Researcher: The target is a type II toxin-antitoxin system VapC family toxin from a Chloroflexota bacterium.

Target sequence: MATSNSNGQDAKVFDFTSALPFTIYWDANFILNSVYERGRWHAECVAFGTRLDQSETISYVSTLALDEVWFSLLQLLIHDDYPDTSFWRIVNADSSVIKNYINRLEQITNDIYNNPRVRVISVGSRAPLRALKHMREFYLLPRDALHLATMRQRKIKHLVTTDADFLPATGISIYTCNPKLFKR

Starting minibinder sequence: GDEELAEALRELYAEIQKADLTAEEAEELSDASYEILSENLGNPEAADVLKKITFYLHMKAFDLRQEAKRRQ

Modelled complex:
């Protein structure tokens, strides 16, 4: 259900039971929560992903989002296996440890590429120029600004994310399960 | 008018379904259809047909790429 409680914020916010849009862009945290069982929003994101797979919604994943998922998941999985040592200490001591996780990253990536409802897209060569404008206008960090720039270039106006940082962005709608995005 | 565009798009959709497209052509046409859709949201009948065209071409491109993989 969409809310109008976003005082001074331009993004419209919808819960995961709301009507689906024709196109939707996936933030990396949605993917990460969907694939990492210990993620705070795992069940909610898996359920929404299933709704999308059963619909005529076209979903978009950028190569930037894939990079973010790979790095974040690698950190989470290494932390699970080595909870008392920092990620960088483990990897710097023996970079070959990464081999233990590559099959998992490949499986997740292949599942995305083999999903008929999902289209993987590039971050265009001019997206950084637009992203700098978004950083100035909305105080987004660079990666989030690149996501927004990519969405705007492709005229995708709906985003699934649990990240409140996108709330100031004009002209988009956010699908989320994070209750903090509905408060304000 | 607005109804004339929707009817032209229905005729185009029928022709697209008969065409012998490559995966790349289907993807390019899906992108073009989506661009036109983005510019025509104020014409609901045209927008509805454009959504069908866009989705059909998107799925066609995916199917054609999967067929190519199976033949390797």
């Amino acid at each position: 259900m969409a809310t109008s409680n976003s005082n001074g914020q331009d993004a419209k916010v919808f819960d995961f039971t709301s009507a689906l849009p024709f196109t939707i862009y996936w933030d990396a945290n949605f993917i990460l929560n969907s694939v990492y069982e210990r993620g705070r929003w795992h069940a909610e994101c898996v359920a929404f992903g299933t709704r999308l797979d059963q619909s005529e919604t076209i979903s978009y994943v950028s190569t930037l989002a894939l990079d973010e998922v790979w790095f974040s998941l690698l950190q989470l999985l290494i932390h699970d296996d080595y909870p008392d040592t920092s990620f960088w200490r483990i990897v710097n001591a023996d970079s070959s440890v990464i081999k233990n996780y590559i099959n998992r990253l490949e499986q997740i990536t292949n599942d995305i590429y083999n999903n008929p409802r999902v289209r993987v897209i590039s971050v265009g060569s001019r997206a950084p120029l637009r992203a700098l404008k978004h950083m100035r206008e909305f105080y987004l960090l660079p990666r989030d600004a690149l996501h927004l720039a990519t969405m705007r270039q492709r005229k995708i106006k709906h985003l699934v994310t649990t990240d409140a940082d996108f709330l100031p962005a004009t002209g988009i709608s956010i699908y989320t399960c994070n209750p903090k995005l509905f408060k304000r | 008018g607005d109804e004339e565009l929707a009817e032209a798009l229905r005729e185009l959709y029928a022709e697209i379904q008969k065409a012998d497209l490559t995966a790349e052509e289907a993807e390019e046409l899906s992108d073009a259809s989506y661009e036109i859709l983005s510019e025509n949201l104020g014409n609901p009948e045209a927008a509805d047909v454009l959504k069908k065209i866009t989705f059909y071409l998107h799925m066609k491109a995916f199917d054609l790429r999967q067929e190519a993989k199976r033949r390797q």

Modeller: All structures and effects on binding here are computed predictions, not measurements.

Researcher: The first trial changes the binder with Glu27Ile and Lys51Ala. What happens?

Modeller: Predicted binding stays about the same, so neither change is kept. Neither this variant nor the starting design has a reliable placement on the target, leaving no contacts to compare.

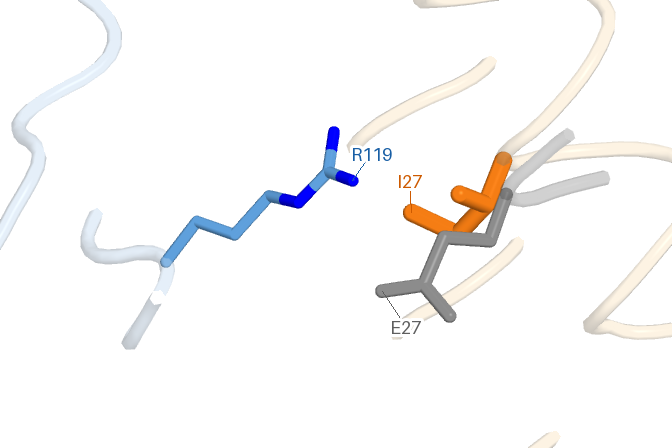
Glu27Ile near target Arg119, with the old side chain gray, the new one orange and target residues blue. Each close-up shows one of several predicted models, with close polar atoms joined by dashes; the discussion ignores those that don't recur across predictions.

Researcher: What about Tyr34Asn, in the binder's second helix?

Modeller: It is predicted to strengthen binding and becomes the best design so far. The binder now settles into a defined position, with Asn34 hydrogen bonding to the backbone of target Arg154. A short polar side chain may fit where the tyrosine ring did not.

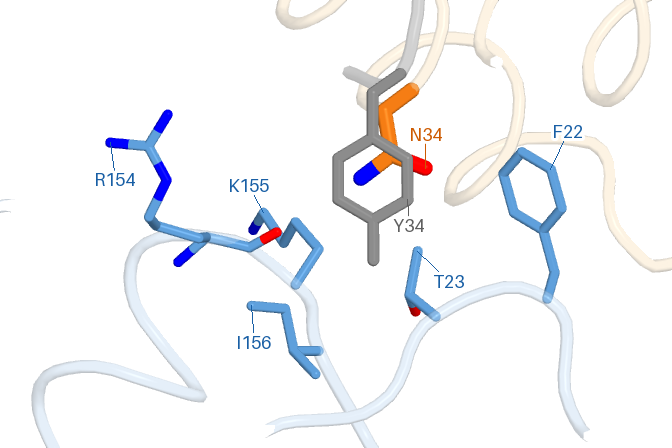
Tyr34Asn with target Arg154, Lys155 and Ile156.

Researcher: With Asn34 in place, what do Asp31Trp and Glu35Gln do?

Modeller: Together they are predicted to weaken binding greatly, and are dropped. Binder Asp31 forms salt bridges with target Arg119 and Arg154, while Glu35 only grazes target Lys155. The variant has no dependable placement. Removing negative charge beside these basic residues is a plausible cause, though the two changes cannot be separated.

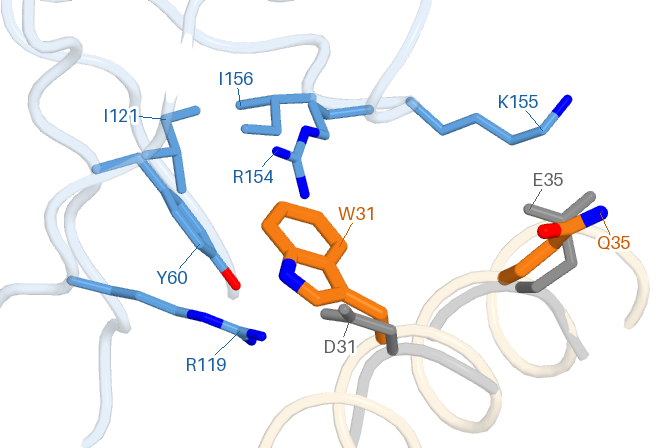
Asp31Trp and Glu35Gln with target Arg119, Arg154 and Lys155.

Researcher: And His58Ser with Phe62Leu, in the third helix?

Modeller: This pair is also predicted to weaken binding sharply and is discarded. Binder His58 rests against target Ile58 and Arg119 and hydrogen bonds to the backbone of Pro116. Binder Phe62 covers the target loop of Asn114, Asn115 and Pro116. The smaller replacements may leave that surface poorly filled, and the binder's position becomes uncertain.

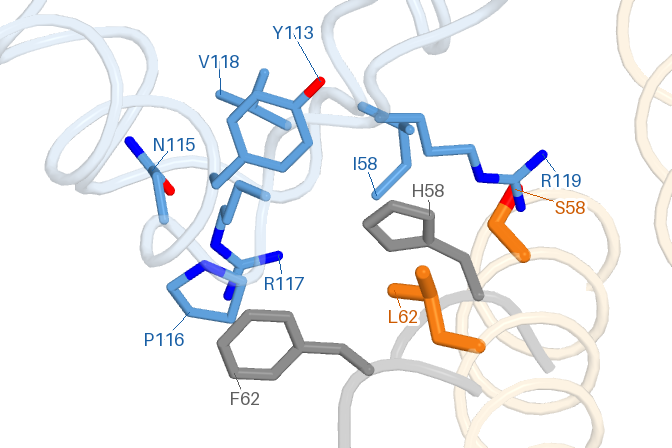
His58Ser and Phe62Leu with target Ile58, Asn115, Pro116 and Arg119.

Researcher: How do Glu27Ser and Lys51Leu fare?

Modeller: They are predicted to weaken binding substantially, so both are left behind. Binder Glu27 lies against target Arg119 and forms a salt bridge with it, while Lys51, in the third helix, leans on target Phe22. Serine lacks glutamate's reach and charge, and leucine is shorter and branched. The variant cannot be placed reliably, and either change could be responsible.

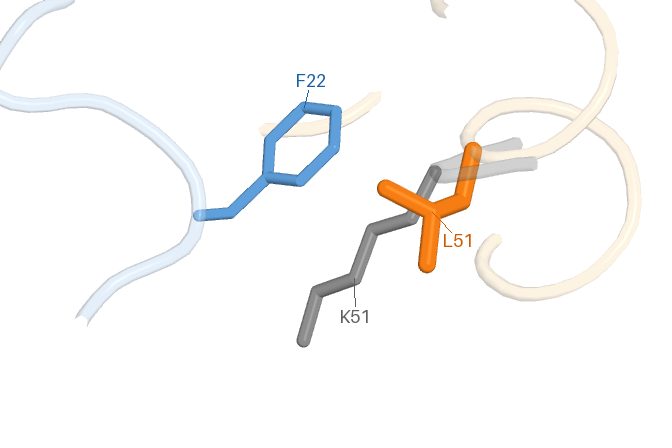
Lys51Leu with target Phe22, the variant laid onto the earlier design's pose.

Researcher: What of Met59Trp and Lys69Leu, further along the third helix?

Modeller: The pair is predicted to weaken binding markedly and is not kept. Binder Met59 touches target Pro116, and Lys69 hydrogen bonds to target Asn114. Afterwards there is no settled arrangement. Tryptophan may be too bulky, and leucine's side chain cannot donate that hydrogen bond.

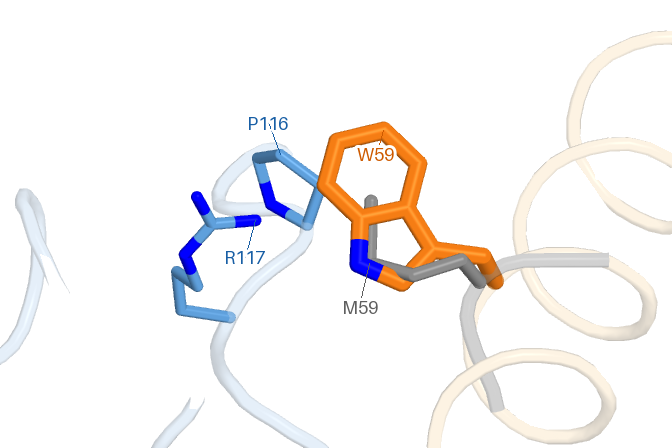
Met59Trp with target Pro116 and Arg117.

Researcher: Does Phe55Ile, in the same helix, make a difference?

Modeller: It leaves predicted binding roughly unchanged, so Phe55 stays. The phenylalanine contacts target Glu56, Ile58 and Arg117. Isoleucine keeps Glu56 and trades the others for target Phe22, while binder Glu35 comes to rest against target Lys155. The gains seem to offset the losses, suggesting that a ring is not essential here.

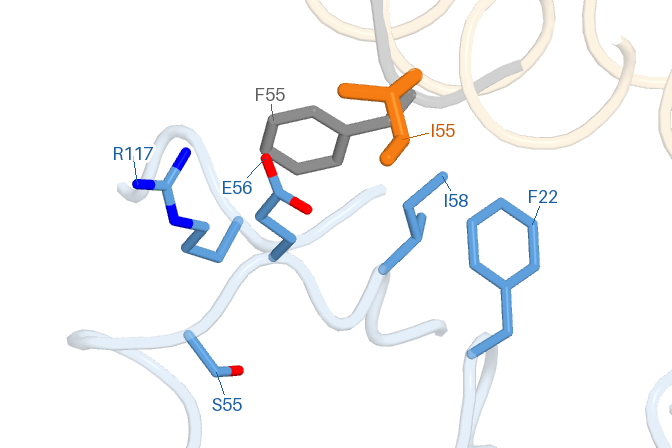
Phe55Ile with target Phe22, Glu56, Ile58 and Arg117.

Researcher: What does Asp31Tyr do alone?

Modeller: It is predicted to weaken binding severely and is set aside. A large neutral ring replaces the carboxylate bridging target Arg119 and Arg154, and the binder loses its defined position. This isolates position 31 as important, probably for its charge, its compact size or both.

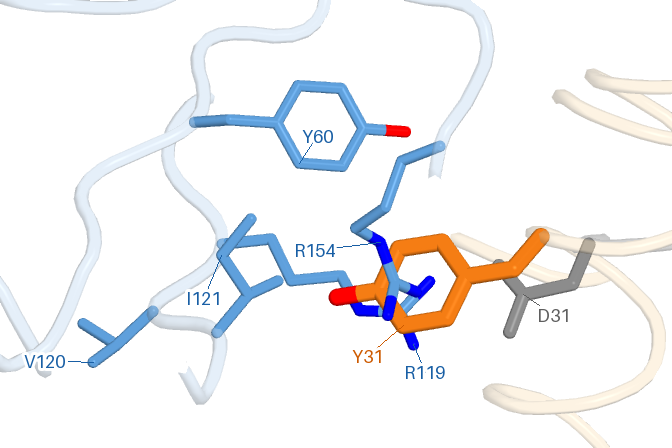
Asp31Tyr with target Tyr60, Arg119 and Arg154, the variant laid onto the earlier design's pose.

Researcher: And Ser38Tyr, toward the end of the second helix?

Modeller: That is predicted to weaken binding, so Ser38 remains. Both side chains sit against target Lys155, and tyrosine adds a hydrogen bond to target Thr23. The contacts do not explain the decline, but they show that an extra hydrogen bond need not help.

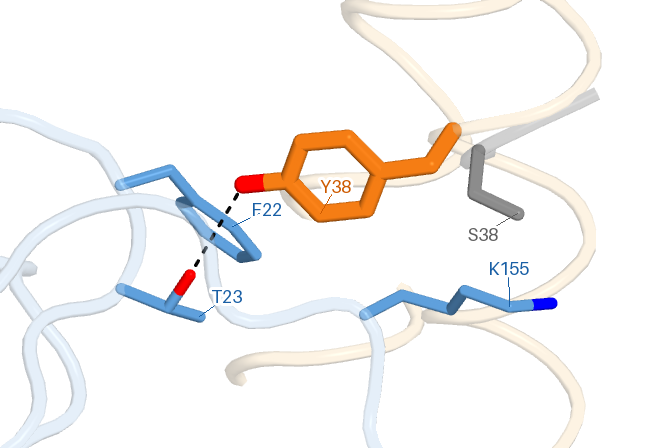
Ser38Tyr with target Phe22, Thr23 and Lys155.

Researcher: What comes of Ser30Gln with Glu39Asp, both in the second helix?

Modeller: They are predicted to strengthen binding greatly, and both enter the best design so far. Binder Ser30 has no lasting target contact, whereas Gln30 lies along target Arg119 and hydrogen bonds to it and to Tyr60. Position 39 makes no consistent contact either way. Binder His58 also gains target Val118, while Glu27 loses its salt bridge with Arg119. Glutamine's longer reach and amide tip are the likelier explanation, though its effect is not isolated.

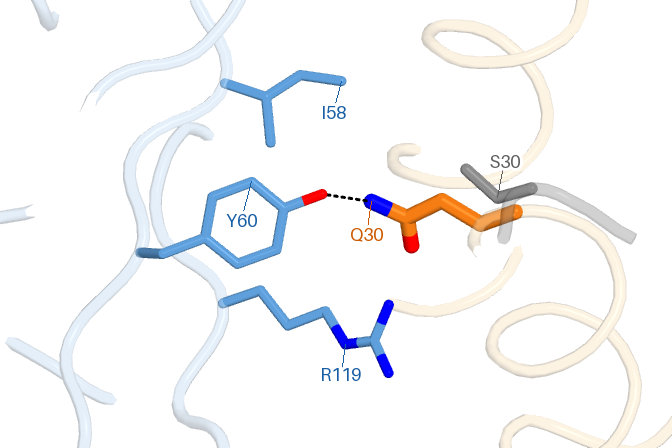
Ser30Gln with target Ile58, Tyr60 and Arg119.

Researcher: From that design, what about Asp31Val and Phe55Tyr?

Modeller: The combination is predicted to weaken binding heavily and is dropped, with no trustworthy placement left. Valine cannot form binder Asp31's salt bridges to target Arg119 and Arg154. Every replacement tried there removes the charge and accompanies a large predicted loss. Still, tyrosine's added hydroxyl could also disturb the fit against target Glu56, Ile58 and Arg117.

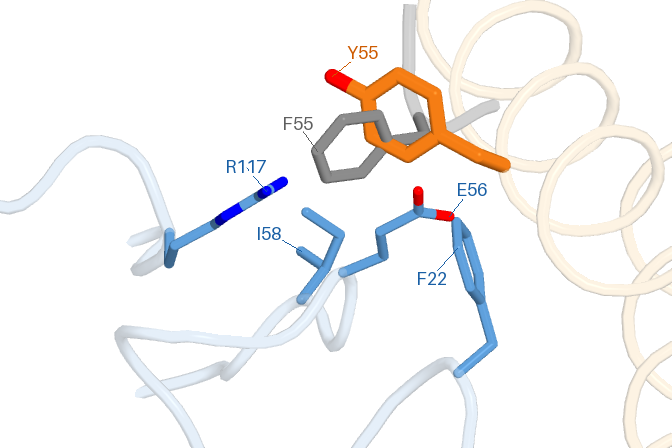
Phe55Tyr with target Glu56, Ile58 and Arg117.

Researcher: How about Ala26Ser, in the second helix?

Modeller: Predicted binding hardly moves, and Ala26 stays. Neither side chain consistently reaches the target, so the hydroxyl apparently has nothing to offer the interface.

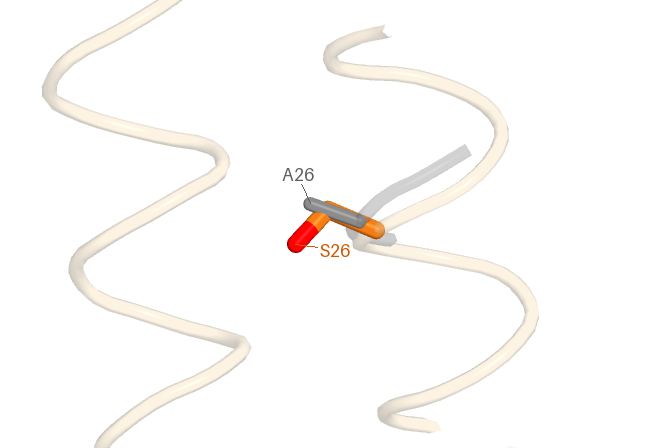
Ala26Ser, with no target residue close enough to be drawn.

Researcher: And Gln30Pro with Lys69Arg?

Modeller: These are predicted to weaken binding considerably, and neither is kept. Binder Pro30 merely brushes target Arg119, losing glutamine's hydrogen bonds to it and Tyr60. Binder Glu27 swaps its packing against Arg119 for a backbone hydrogen bond, and His58 loses target Val118. Since Arg69 preserves the hydrogen bond to target Asn114, proline is the stronger suspect, especially as it tends to distort helices.

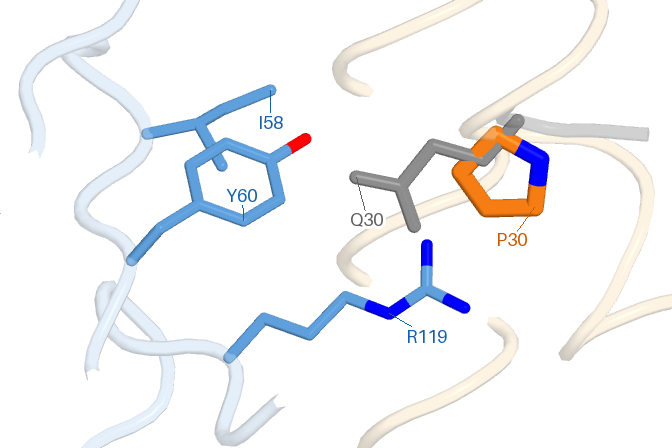
Gln30Pro with target Ile58, Tyr60 and Arg119.

Researcher: What happens with Gln30Leu and Ser38Thr?

Modeller: They are predicted to weaken binding by a wide margin and are discarded. The binder's position becomes unclear. Leucine suits helices but, like proline, lacks the amide that bonds to target Tyr60 and Arg119. Threonine also adds a branch where Ser38 meets target Lys155, so it may share the blame.

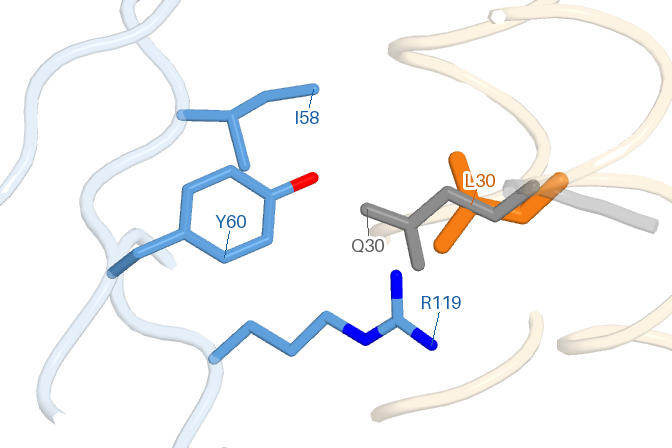
Gln30Leu with target Ile58, Tyr60 and Arg119.

Researcher: What about His58Ile by itself?

Modeller: It is predicted to weaken binding drastically, so His58 stays. The histidine fits against target Ile58, Val118 and Arg119 while hydrogen bonding to the backbone of Pro116. With isoleucine, no reliable arrangement emerges. Neither it nor the earlier serine offers a flat ring with a hydrogen-bonding edge, which this site seems to prefer.

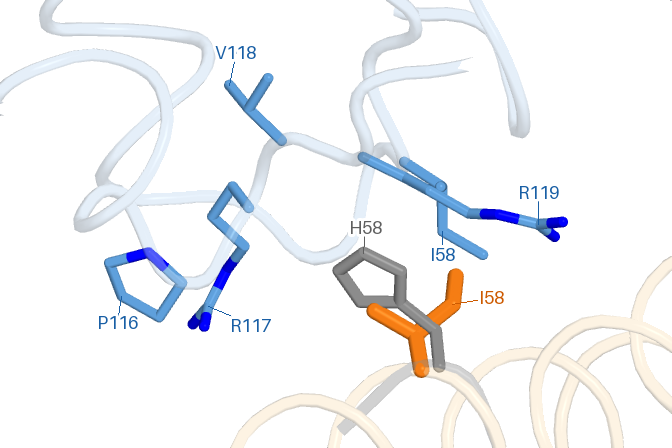
His58Ile with target Ile58, Pro116, Val118 and Arg119, the variant laid onto the earlier design's pose.

Researcher: How do Glu27Gln and Phe62Tyr compare?

Modeller: They are predicted to weaken binding and are not carried forward. Binder Gln27 still lies against target Arg119, but without a complementary charge. Binder Tyr62 keeps contact with target Asn114 and Pro116 and adds a hydrogen bond to the Asn114 backbone, yet loses Asn115. Either the lost charge or the altered ring fit could outweigh that bond.

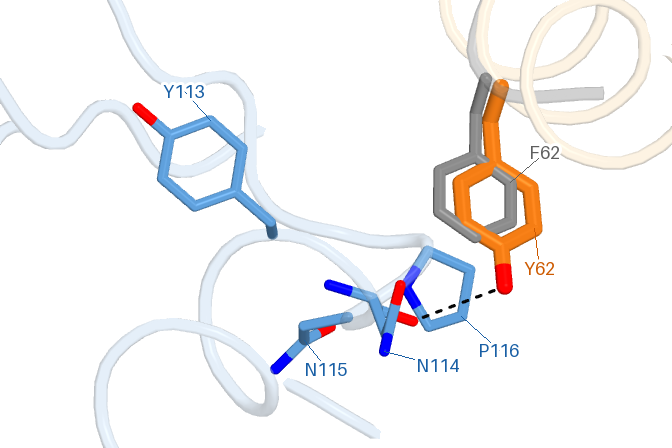
Phe62Tyr with target Asn114, Asn115 and Pro116.

Researcher: And Asn34His with Leu41Glu?

Modeller: This pair is predicted to strengthen binding, and both changes are kept. Binder His34 retains asparagine's hydrogen bond to the backbone of target Arg154 and adds contact with Lys155. In the loop after the second helix, Leu41 has no persistent target contact, but Glu41 forms a salt bridge with target Lys157. Both plausibly help, and neither can take sole credit.

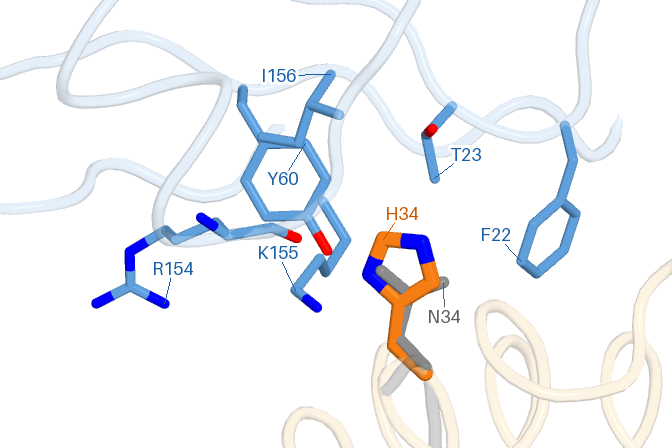
Asn34His with target Arg154, Lys155 and Ile156.

Researcher: Which design is best overall?

Modeller: That last one, which differs from the start by Ser30Gln, Tyr34His, Glu39Asp and Leu41Glu. It has a confidently modelled interface and is predicted to bind far more strongly than the starting design.

Final sequence: GDEELAEALRELYAEIQKADLTAEEAEELQDASHEILSDNEGNPEAADVLKKITFYLHMKAFDLRQEAKRRQ

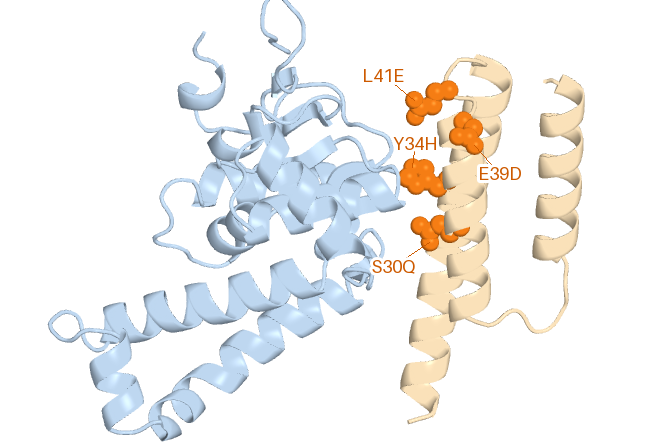
The whole final complex, with the target pale blue, the binder pale orange and side chains that differ from the start as orange spheres.

Researcher: What does this target want from a binder?

Modeller: The predictions favor acidic and polar side chains facing its basic patch. Binder Asp31 bridges target Arg119 and Arg154, and Gln30 bonds to target Tyr60 and Arg119, with Glu27 alongside. Binder Glu35 and Glu41 pair with target Lys155 and Lys157. Position 34 suits histidine or asparagine, able to bond to the target's Arg154 backbone.

On the third helix, they favor His58 for combined packing and hydrogen bonding, with Met59 and Phe62 against the target's Pro116 loop. Binder position 55 accepts phenylalanine or isoleucine, and Lys69 supplies a donor for target Asn114. Binder Leu37, Lys51 and Thr54 gather around target Phe22.

The predictions argue against neutral replacements for binder Asp31, isoleucine at 58 and tyrosine at 34 or 38. Less certainly, because those changes come in pairs, they also disfavor proline or leucine at 30.